A phenylalanine sits among lysines on one helix of this target, a greasy aromatic patch in positively charged surroundings. What should a binder place against it, and against the surface nearby? The target is a DNA-binding transcriptional regulator of the MarR family, and the binder is a small protein of 89 residues.

Target sequence: MTGIYDDALRPVGLKITQLSLLRALDRLGAATYKEIAAEVALDKTTISRNIKLLIDSGWVTISGEEDARYKVAKLSPSGIRMLRDAEPHWRNAQTQVEREMKKFLKGPAKAALLEALETLQQVGSERRG

Starting binder sequence: SALRAREKRELKKELIKAIRKFLKKNGFSDDFKKADEMIEEAFDRAMAVVDKYYTEEDLENEDVLEEIADIILDALMPAVYNYYVSENA

Here is the predicted structure of the unmutated complex.
Amino acid sequence: MTGIYDDALRPVGLKITQLSLLRALDRLGAATYKEIAAEVALDKTTISRNIKLLIDSGWVTISGEEDARYKVAKLSPSGIRMLRDAEPHWRNAQTQVEREMKKFLKGPAKAALLEALETLQQVGSERRG
Amino acid sequence: SALRAREKRELKKELIKAIRKFLKKNGFSDDFKKADEMIEEAFDRAMAVVDKYYTEEDLENEDVLEEIADIILDALMPAVYNYYVSENA
Repeated sequence: MTGIYDDALRPVGLKITQLSLLRALDRLGAATYKEIAAEVALDKTTISRNIKLLIDSGWVTISGEEDARYKVAKLSPSGIRMLRDAEPHWRNAQTQVEREMKKFLKGPAKAALLEALETLQQVGSERRG
Repeated sequence: SALRAREKRELKKELIKAIRKFLKKNGFSDDFKKADEMIEEAFDRAMAVVDKYYTEEDLENEDVLEEIADIILDALMPAVYNYYVSENA
């Protein structure tokens, strides 16, 4: 499903989920999958799948050769650069989200609310039977 | 009070329905329980303001209906924005 963030991040080749994971690693430094899951509120399958993609892209490195439960992920130098490169695109998406939200609330949502208020006013005045 | 409890519930339901459609169109999940709670809290705050300043007789004035709509939407804007941002941060 494509959203405002995924559209804005397309020029740098990221999805919003991947950006969220890169940001979590930046905050945590180095983290197990369990620690990442606690930070980003995503399920473990989604995290595991996307971490593999980030490793394949060279943006995340993994240490520990054991079970995934004990592997530690961290940003590579190119992962840090990707996060930096993504920031202006993410900020533009934030501005667009605010604009779209105001457009919705001041337009269709307001129109629907006024229609509902007018209907309630009419029903209220007619029920004196 | 300008609106009866049943009327407030009907209005809240229609508003939640509209906001859920907006959120779903913008890539949010099917579980809107957190969003609904934030909308309900914002709506209830807005109704407290409306009840302070308007009565049922005031609803015959179209300018008052628009003012009430604006009060509701102004209360909702930060709640919907905060939900939208928190699910993408």

That phenylalanine is F104 of the target, with K102, K103 and K106 close by in sequence. In the starting model, binder residues I19 and F22, both on helix 1, rest against it. Binder helix 4 covers a neighbouring stretch, where E66 and D70 pair with target K110, and L73 lies against K110 and L113. Everything below, structures and outcomes alike, is computed by modelling the complex and judging its interface; nothing is measured.

## F22Y, A69G and L73Q

What happens when the starting design, the first parent sequence, takes F22Y on helix 1 together with A69G and L73Q on helix 4?

Prediction: the modelled interaction gets much weaker, and the parent sequence stays. Before the change, F22 sits against target F104, A69 against L113 and L114, and L73 against K110 and L113. The variant has no reliable placement, so its new contacts can't be read. A likely factor is that glycine and glutamine offer less greasy surface to the leucines, though the three substitutions aren't separated.

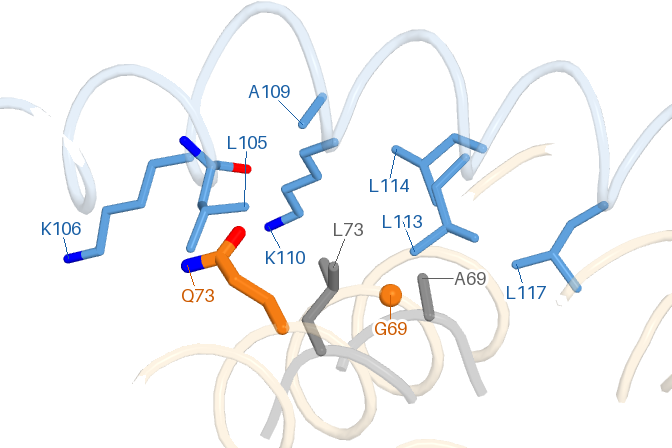
Close-up of L73Q and A69G near target residues K110, L113 and L114, with the old side chain gray, the new one orange and the target blue. These views use one predicted model apiece and draw its polar contacts as dashes; some don't hold up in repeat predictions, and the text doesn't count them.

## L3Q and Y84F

Do L3Q, in the N-terminal loop, and Y84F, on helix 4, suit the surface they face?

Prediction: together they are expected to hurt, and the parent sequence is kept. L3 makes only slight contact with target L117 and L120, while Y84 lies against V97 and M101. The model doesn't place the variant dependably, so the contacts don't explain the result. Y84F removes a hydroxyl and L3Q adds polarity, and either could matter.

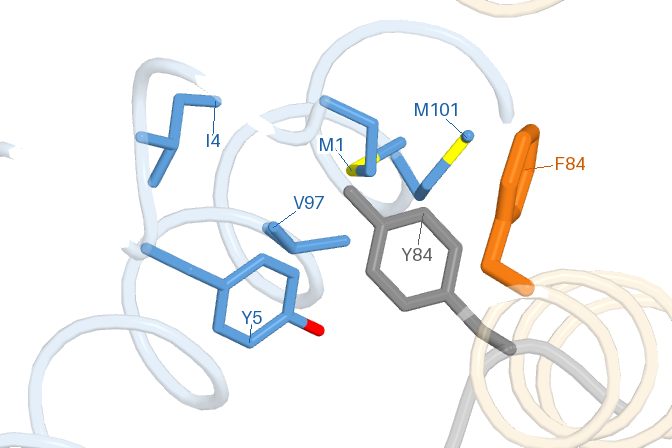
Close-up of Y84F, with target residues Y5, V97 and M101 among those drawn.

## F28L and Y81L

Can two aromatic residues, F28 in a loop and Y81 on helix 4, give way to leucine?

Prediction: the modelled interface improves, and both substitutions carry forward into a new parent sequence. F28 has no lasting contact with the target, whereas L28 rests on Y5 and V97. L81 keeps Y81's contacts with E98 and M101 and adds K102. Leucine's compact, greasy side chain probably suits these spots, but the pair is tested only together.

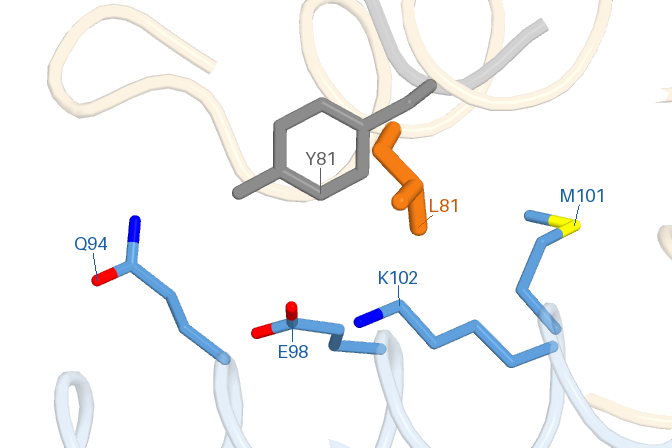
Close-up of Y81L beside target residues E98, M101 and K102.

## L15Q, L28I and L73F

How does the new parent sequence respond to L15Q on helix 1, L28I in the loop and L73F on helix 4?

Prediction: the combination is predicted to be severely damaging, so it is dropped. In the parent, L15 touches target L113, L28 touches Y5 and V97, and L73 touches L105, K110 and L113. The variant's placement is unreliable, leaving no new contacts to compare. One inference is that a polar glutamine fits poorly against L113; the larger phenylalanine may also be hard to fit.

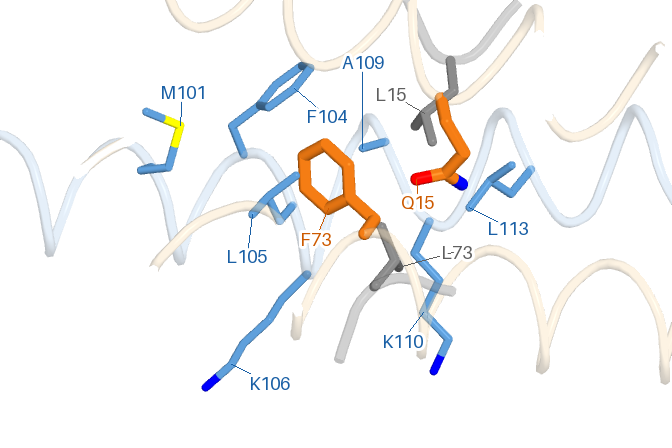
Close-up of L73F and L15Q, the variant laid onto the earlier design's pose, near target residues L105, K110 and L113.

## N88K and A89V

What do N88K, at the end of helix 4, and A89V, the last residue, do at the binder's C-terminus?

Prediction: this step is expected to help, and both substitutions are carried forward. N88 has no lasting target contact; K88 rests on Y5 and I16, and its backbone hydrogen-bonds to S20. A89 offers only a backbone hydrogen bond to S20, while V89 reaches Y5, L19, W90 and Q94 and bonds through its backbone to R23. Valine's larger greasy surface plausibly contributes, though K88 changes alongside it.

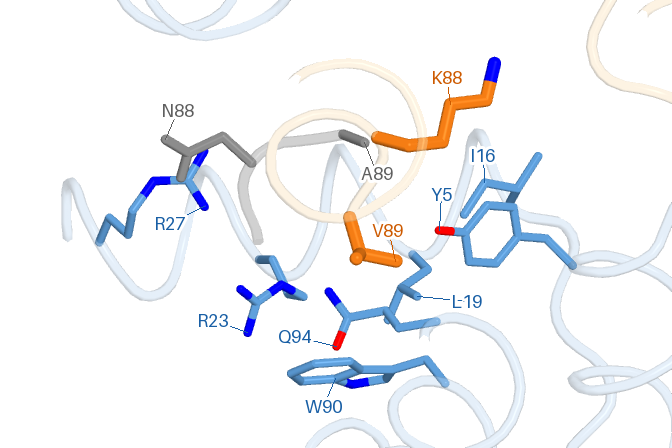
Close-up of A89V and N88K among target residues Y5, L19, R23 and W90.

## I19M, L65I and S86Q

Does the parent sequence gain or lose from I19M on helix 1 with L65I and S86Q on helix 4?

Prediction: the modelled interaction gets stronger, and all three substitutions join the parent sequence. I19 touches only target F104, while M19 spans F104 and M101. I65 keeps L117 but gives up E118, and residue 86 makes only slight contact with Q94 in either form. Methionine's longer side chain may explain part of the gain, but the step doesn't isolate it.

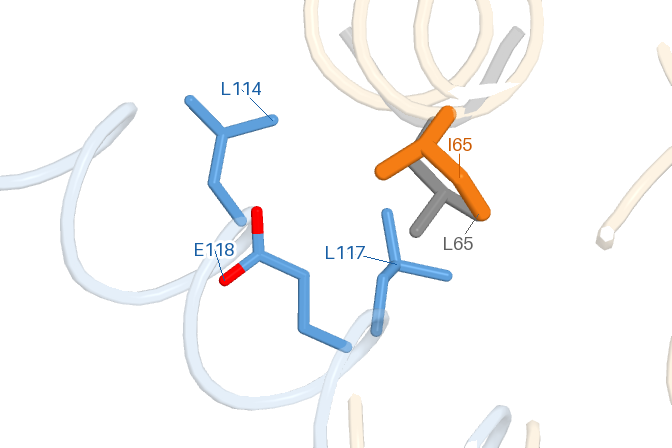
Close-up of L65I beside target residues L114, L117 and E118.

## G27S and V80I

Is there room for slightly larger side chains through G27S, in a loop, and V80I, on helix 4?

Prediction: the modelled interface deteriorates, and the parent sequence remains. G27 lightly touches target G3; S27 lightly touches M1, T2 and G3. V80 and I80 both rest on M101. Next door, N26 loses its backbone-to-backbone hydrogen bond with I4, which may account for some of the loss.

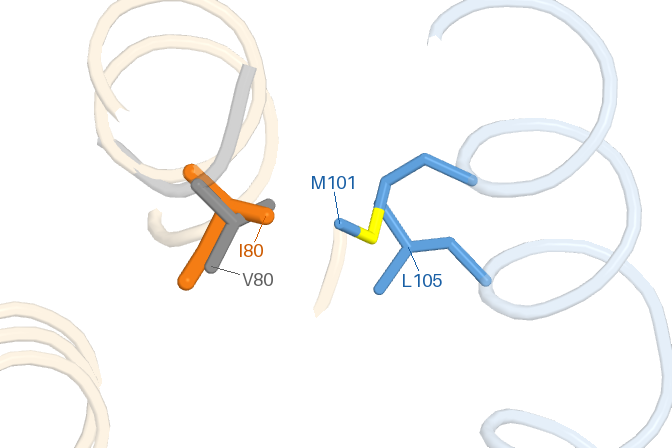
Close-up of V80I with target residues M101 and L105.

## I68K, A69P and I72V

What if three neighbouring helix 4 positions change at once, as I68K, A69P and I72V?

Prediction: the set is expected to hurt badly, and it isn't kept. K68 still lies against target L117, and P69 holds L113 and L114 while adding L117. V72, however, loses I72's contact with L113. The smaller valine may simply cover less of that leucine, though the lysine and proline could be just as costly.

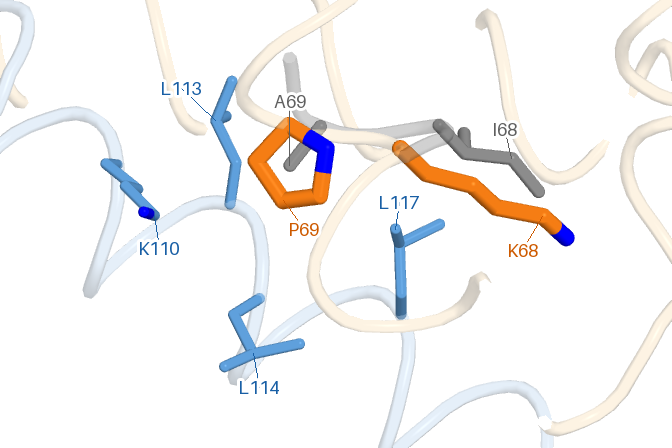
Close-up of A69P and I68K near target residues L113, L114 and L117.

## R4Y, E14D and K88P

How do R4Y in the N-terminal loop, E14D on helix 1 and K88P near the C-terminus fare together?

Prediction: the modelled interaction gets weaker, so the parent sequence stands. R4 has no lasting contact and Y4 only grazes target R127, while residue 14 grazes A116 in both forms. K88 rests on Y5, but P88 moves to W90. V85 also loses its backbone hydrogen bond to Y5, and V89 its contact there. Poorer coverage of Y5 is a plausible reason.

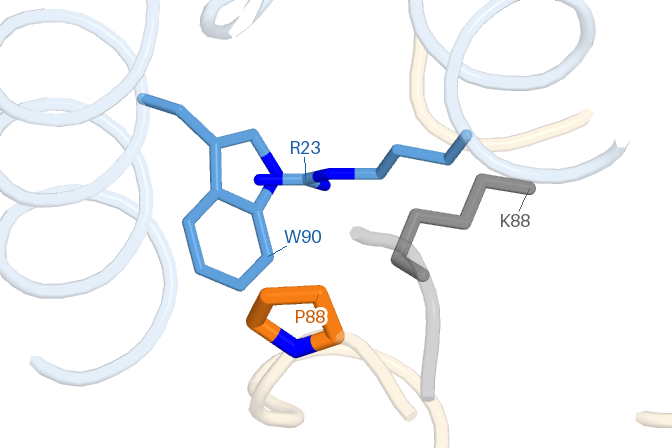
Close-up of K88P, the old binder laid onto the new pose, near target residues R23 and W90.

## L81Y and V89A

What follows when L81Y on helix 4 and V89A at the C-terminus restore two of the starting residues?

Prediction: the pair is predicted to be strongly damaging, and the parent sequence keeps L81 and V89. Y81 holds target E98 but loses M101. A89 retains Y5, W90, Q94 and the backbone hydrogen bond to R23, yet loses L19. Alanine's smaller side chain likely covers less here, though the two effects remain mixed.

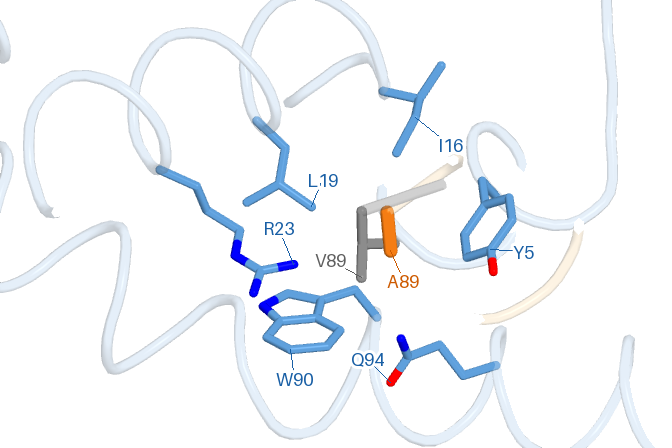
Close-up of V89A among target residues Y5, L19, R23, W90 and Q94.

## R4F and N26Y

Are aromatic side chains welcome at R4F, in the N-terminal loop, and N26Y, at the end of helix 1?

Prediction: they are expected to hurt, and neither is adopted. F4, like R4, finds no lasting target contact. Y26 keeps N26's backbone pairing and packing with I4, and even adds contact and a hydrogen bond with E100. Elsewhere, L3 loses L117 and V85 loses its backbone bond to Y5. The local contacts therefore don't explain the result.

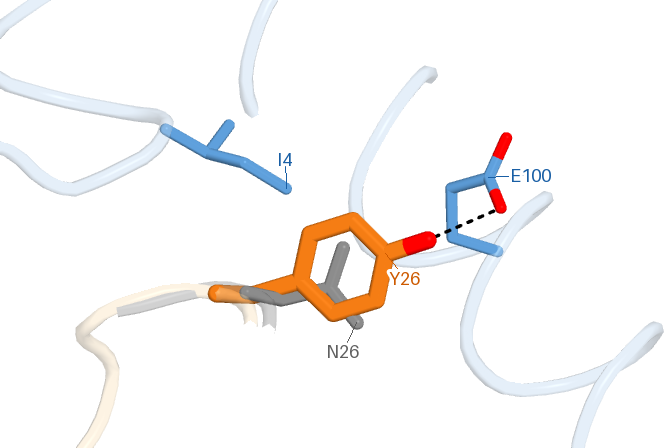
Close-up of N26Y with target residues I4 and E100.

## L59I, I65E and L73V

Can the parent sequence absorb L59I on helix 3 with I65E and L73V on helix 4?

Prediction: the trio is predicted to be tolerated, with the outcome about level, and the parent sequence is retained. I59 loses the backbone hydrogen bond to target Q121 and only grazes it. E65 still rests on L117. V73 keeps L105 and K110 but gives up A109 and L113. Valine remains greasy, which may be why this position copes.

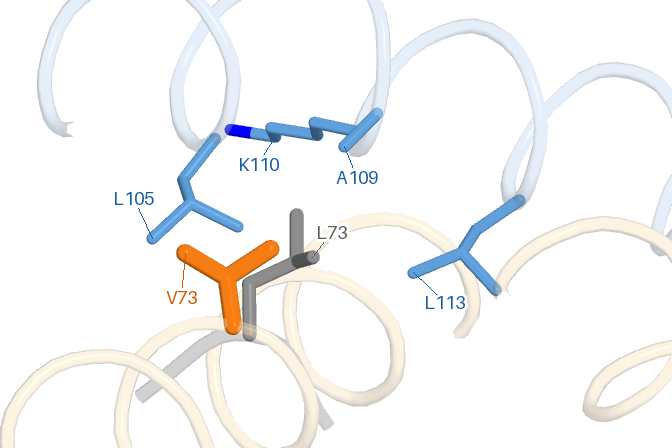
Close-up of L73V beside target residues L105, A109, K110 and L113.

## F22Y, E62R and E66K

What do F22Y on helix 1 and the charge reversals E62R and E66K on helix 4 do to the interface?

Prediction: the modelled interface deteriorates sharply, and the parent sequence is unchanged. Y22 stays on target M101 and F104 and its side chain hydrogen-bonds to M101's backbone, but it leaves E100. R62 loses a slight contact with Q121. K66 loses E66's salt bridge with K110, and lysine facing lysine probably repels, although F22Y may share the blame.

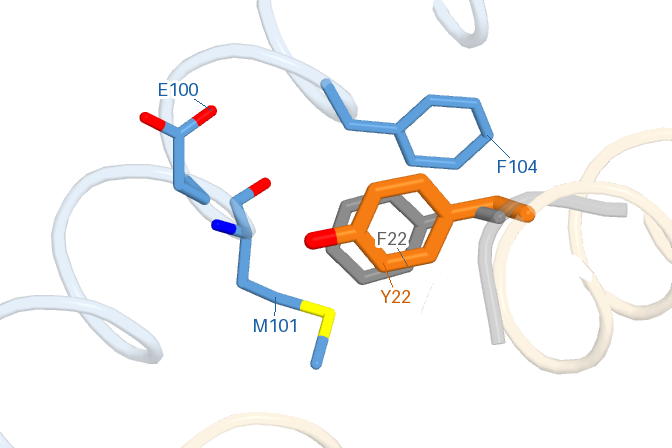
Close-up of F22Y with target residues E100, M101 and F104.

## R4Q, N26D and E56Q

Would the parent sequence benefit from R4Q in the N-terminal loop, N26D on helix 1 and E56Q on helix 3?

Prediction: the modelled interaction gets far weaker, and none of the three is kept. Residue 4 still lacks a lasting contact, and residue 56 merely shifts a slight one from target R127 to R128. D26 gives up the backbone pairing and packing with I4, turning to M1, whose backbone its side chain hydrogen-bonds. Losing the I4 pairing is a likely contributor, not a proven cause.

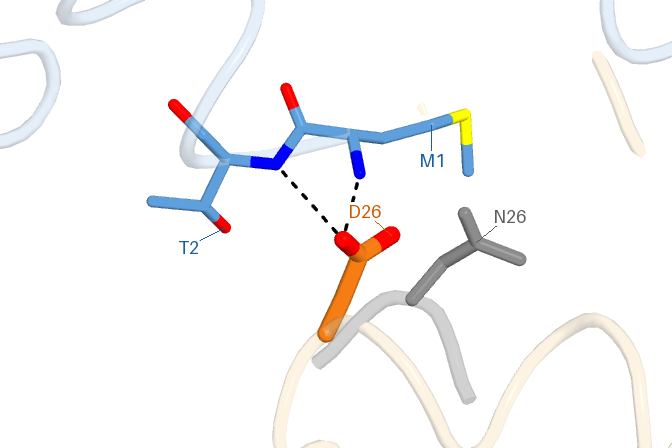
Close-up of N26D, the old binder laid onto the new pose, near target residues M1 and T2.

## L23V, E60S and V80I

What is the combined effect of L23V on helix 1, E60S on helix 3 and V80I on helix 4?

Prediction: the combination is expected to hurt, so the parent sequence continues. V23 loses L23's slight touch on target M101. S60 preserves the backbone hydrogen bond to Q121, and I80 keeps M101 while adding L105. Away from these sites, L3 loses L117 and A18 loses F104. The contacts at the changed positions don't account clearly for the decline.

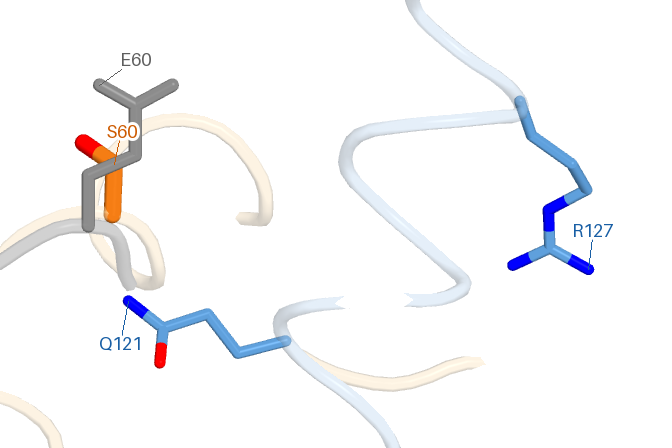
Close-up of E60S with target residues Q121 and R127.

## F22K and K24T

How does helix 1 behave with F22K and K24T?

Prediction: the pair is predicted to be highly damaging, and it is set aside. K22 still touches target F104 but leaves E100 and M101, while T24 loses K24's contact with M1. The whole binder also shifts on the target. A charged lysine probably replaces the aromatic ring poorly beside F104, but K24T and the shift cloud the reading.

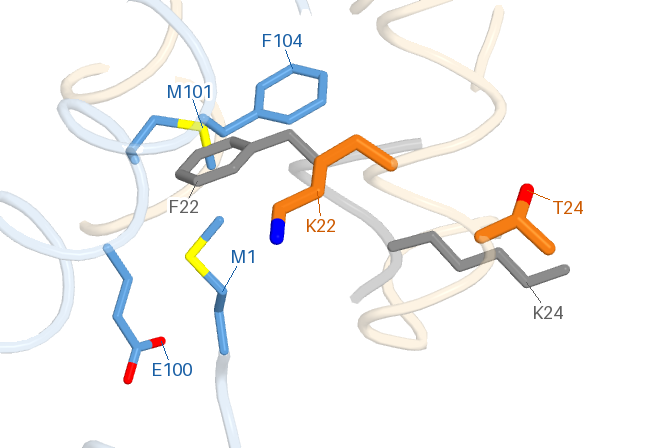
Close-up of F22K and K24T near target residues M1, E100, M101 and F104.

## E7W, N26E and Q86S

Do E7W and N26E on helix 1, with Q86S on helix 4, find better partners?

Prediction: the modelled interaction gets weaker, and the parent sequence holds. W7 keeps target L120 and adds L117. E26 retains its backbone pairing and packing with I4 but brings a negative charge close to E100. Residue 86 only grazes Q94 either way. Repulsion between the two glutamates is a reasonable suspect, despite tryptophan's extra contact.

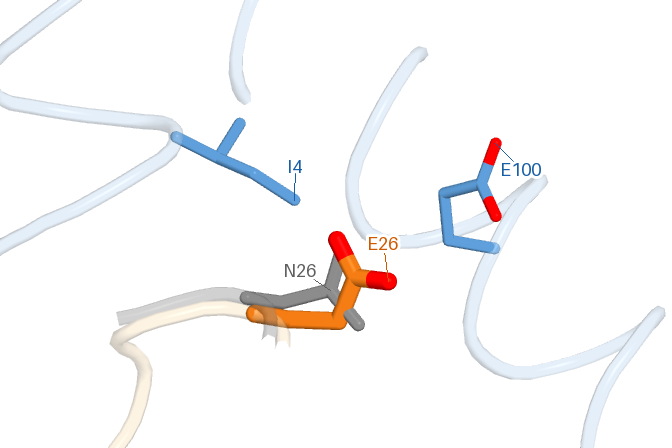
Close-up of N26E with target residues I4 and E100.

## F22K and V85L

What happens when F22K on helix 1 meets V85L on helix 4?

Prediction: the modelled interface deteriorates severely, and the parent sequence is kept. K22 again holds target F104 but loses E100 and M101. V85 bonds through its backbone to Y5 and Q94 and rests on Q94, V97 and E98; L85 keeps only its packing on Q94. The bulkier leucine may fit less well, though K22 obscures its share.

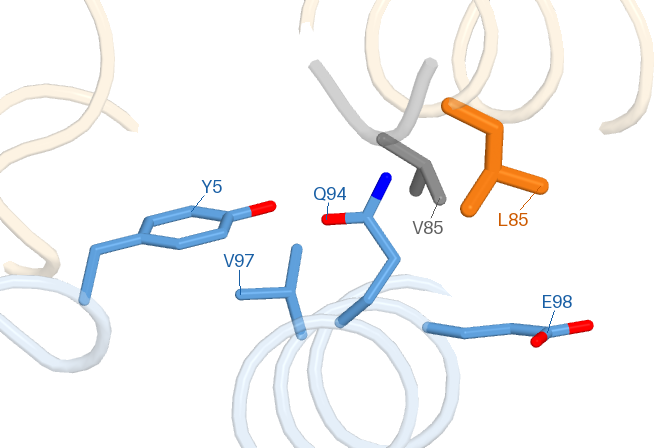
Close-up of V85L among target residues Y5, Q94, V97 and E98.

## The design that remains

Which sequence comes out best? It is the parent sequence formed at the I19M, L65I and S86Q step, which also carries F28L, Y81L, N88K and A89V. It is predicted to be far better than the starting design, and its modelled interface is well defined.

Final binder sequence: SALRAREKRELKKELIKAMRKFLKKNGLSDDFKKADEMIEEAFDRAMAVVDKYYTEEDLENEDVIEEIADIILDALMPAVLNYYVQEKV

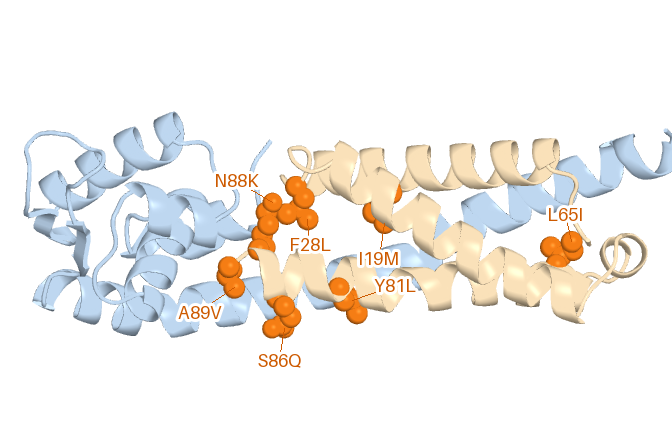
The whole final complex, with the target pale blue, the binder pale orange and the side chains that differ from the start shown as orange spheres.

## What this target wants from a binder

Which positions carry the interface? The predictions favor a greasy strip on binder helix 1 and helix 4. F22 belongs against target F104, M101 and E100: every step that replaces it, with tyrosine or lysine, is strongly unfavorable, though always in company. M19 supports it on F104 and M101. L11, I68, A69, I72 and L73 cover the target's L113, L114, A116 and L117. Position 73 seems to accept valine, while the sets containing glutamine or phenylalanine do badly.

Where does charge help? Acidic E66 and D70 suit K110, and the set that puts lysine at 66 does poorly. Near E100, the set that adds a glutamate at 26 also loses ground. N26 itself is best left alone, since every set that changes it is unfavorable.

What about the C-terminal end? Leucine at 28 and 81, V85, K88 and V89 together cover Y5, V97, M101 and W90. Valine looks preferable to alanine at 89, and leucine to tyrosine at 81, but those swaps always travel with others.

What should be avoided? The predictions advise against polar or charged replacements for F22, a positive charge facing K110, and enlarging V80, which appears only in unfavorable sets. Extra contacts alone are no guarantee: Y26 and W7 both gain some in steps that still do worse.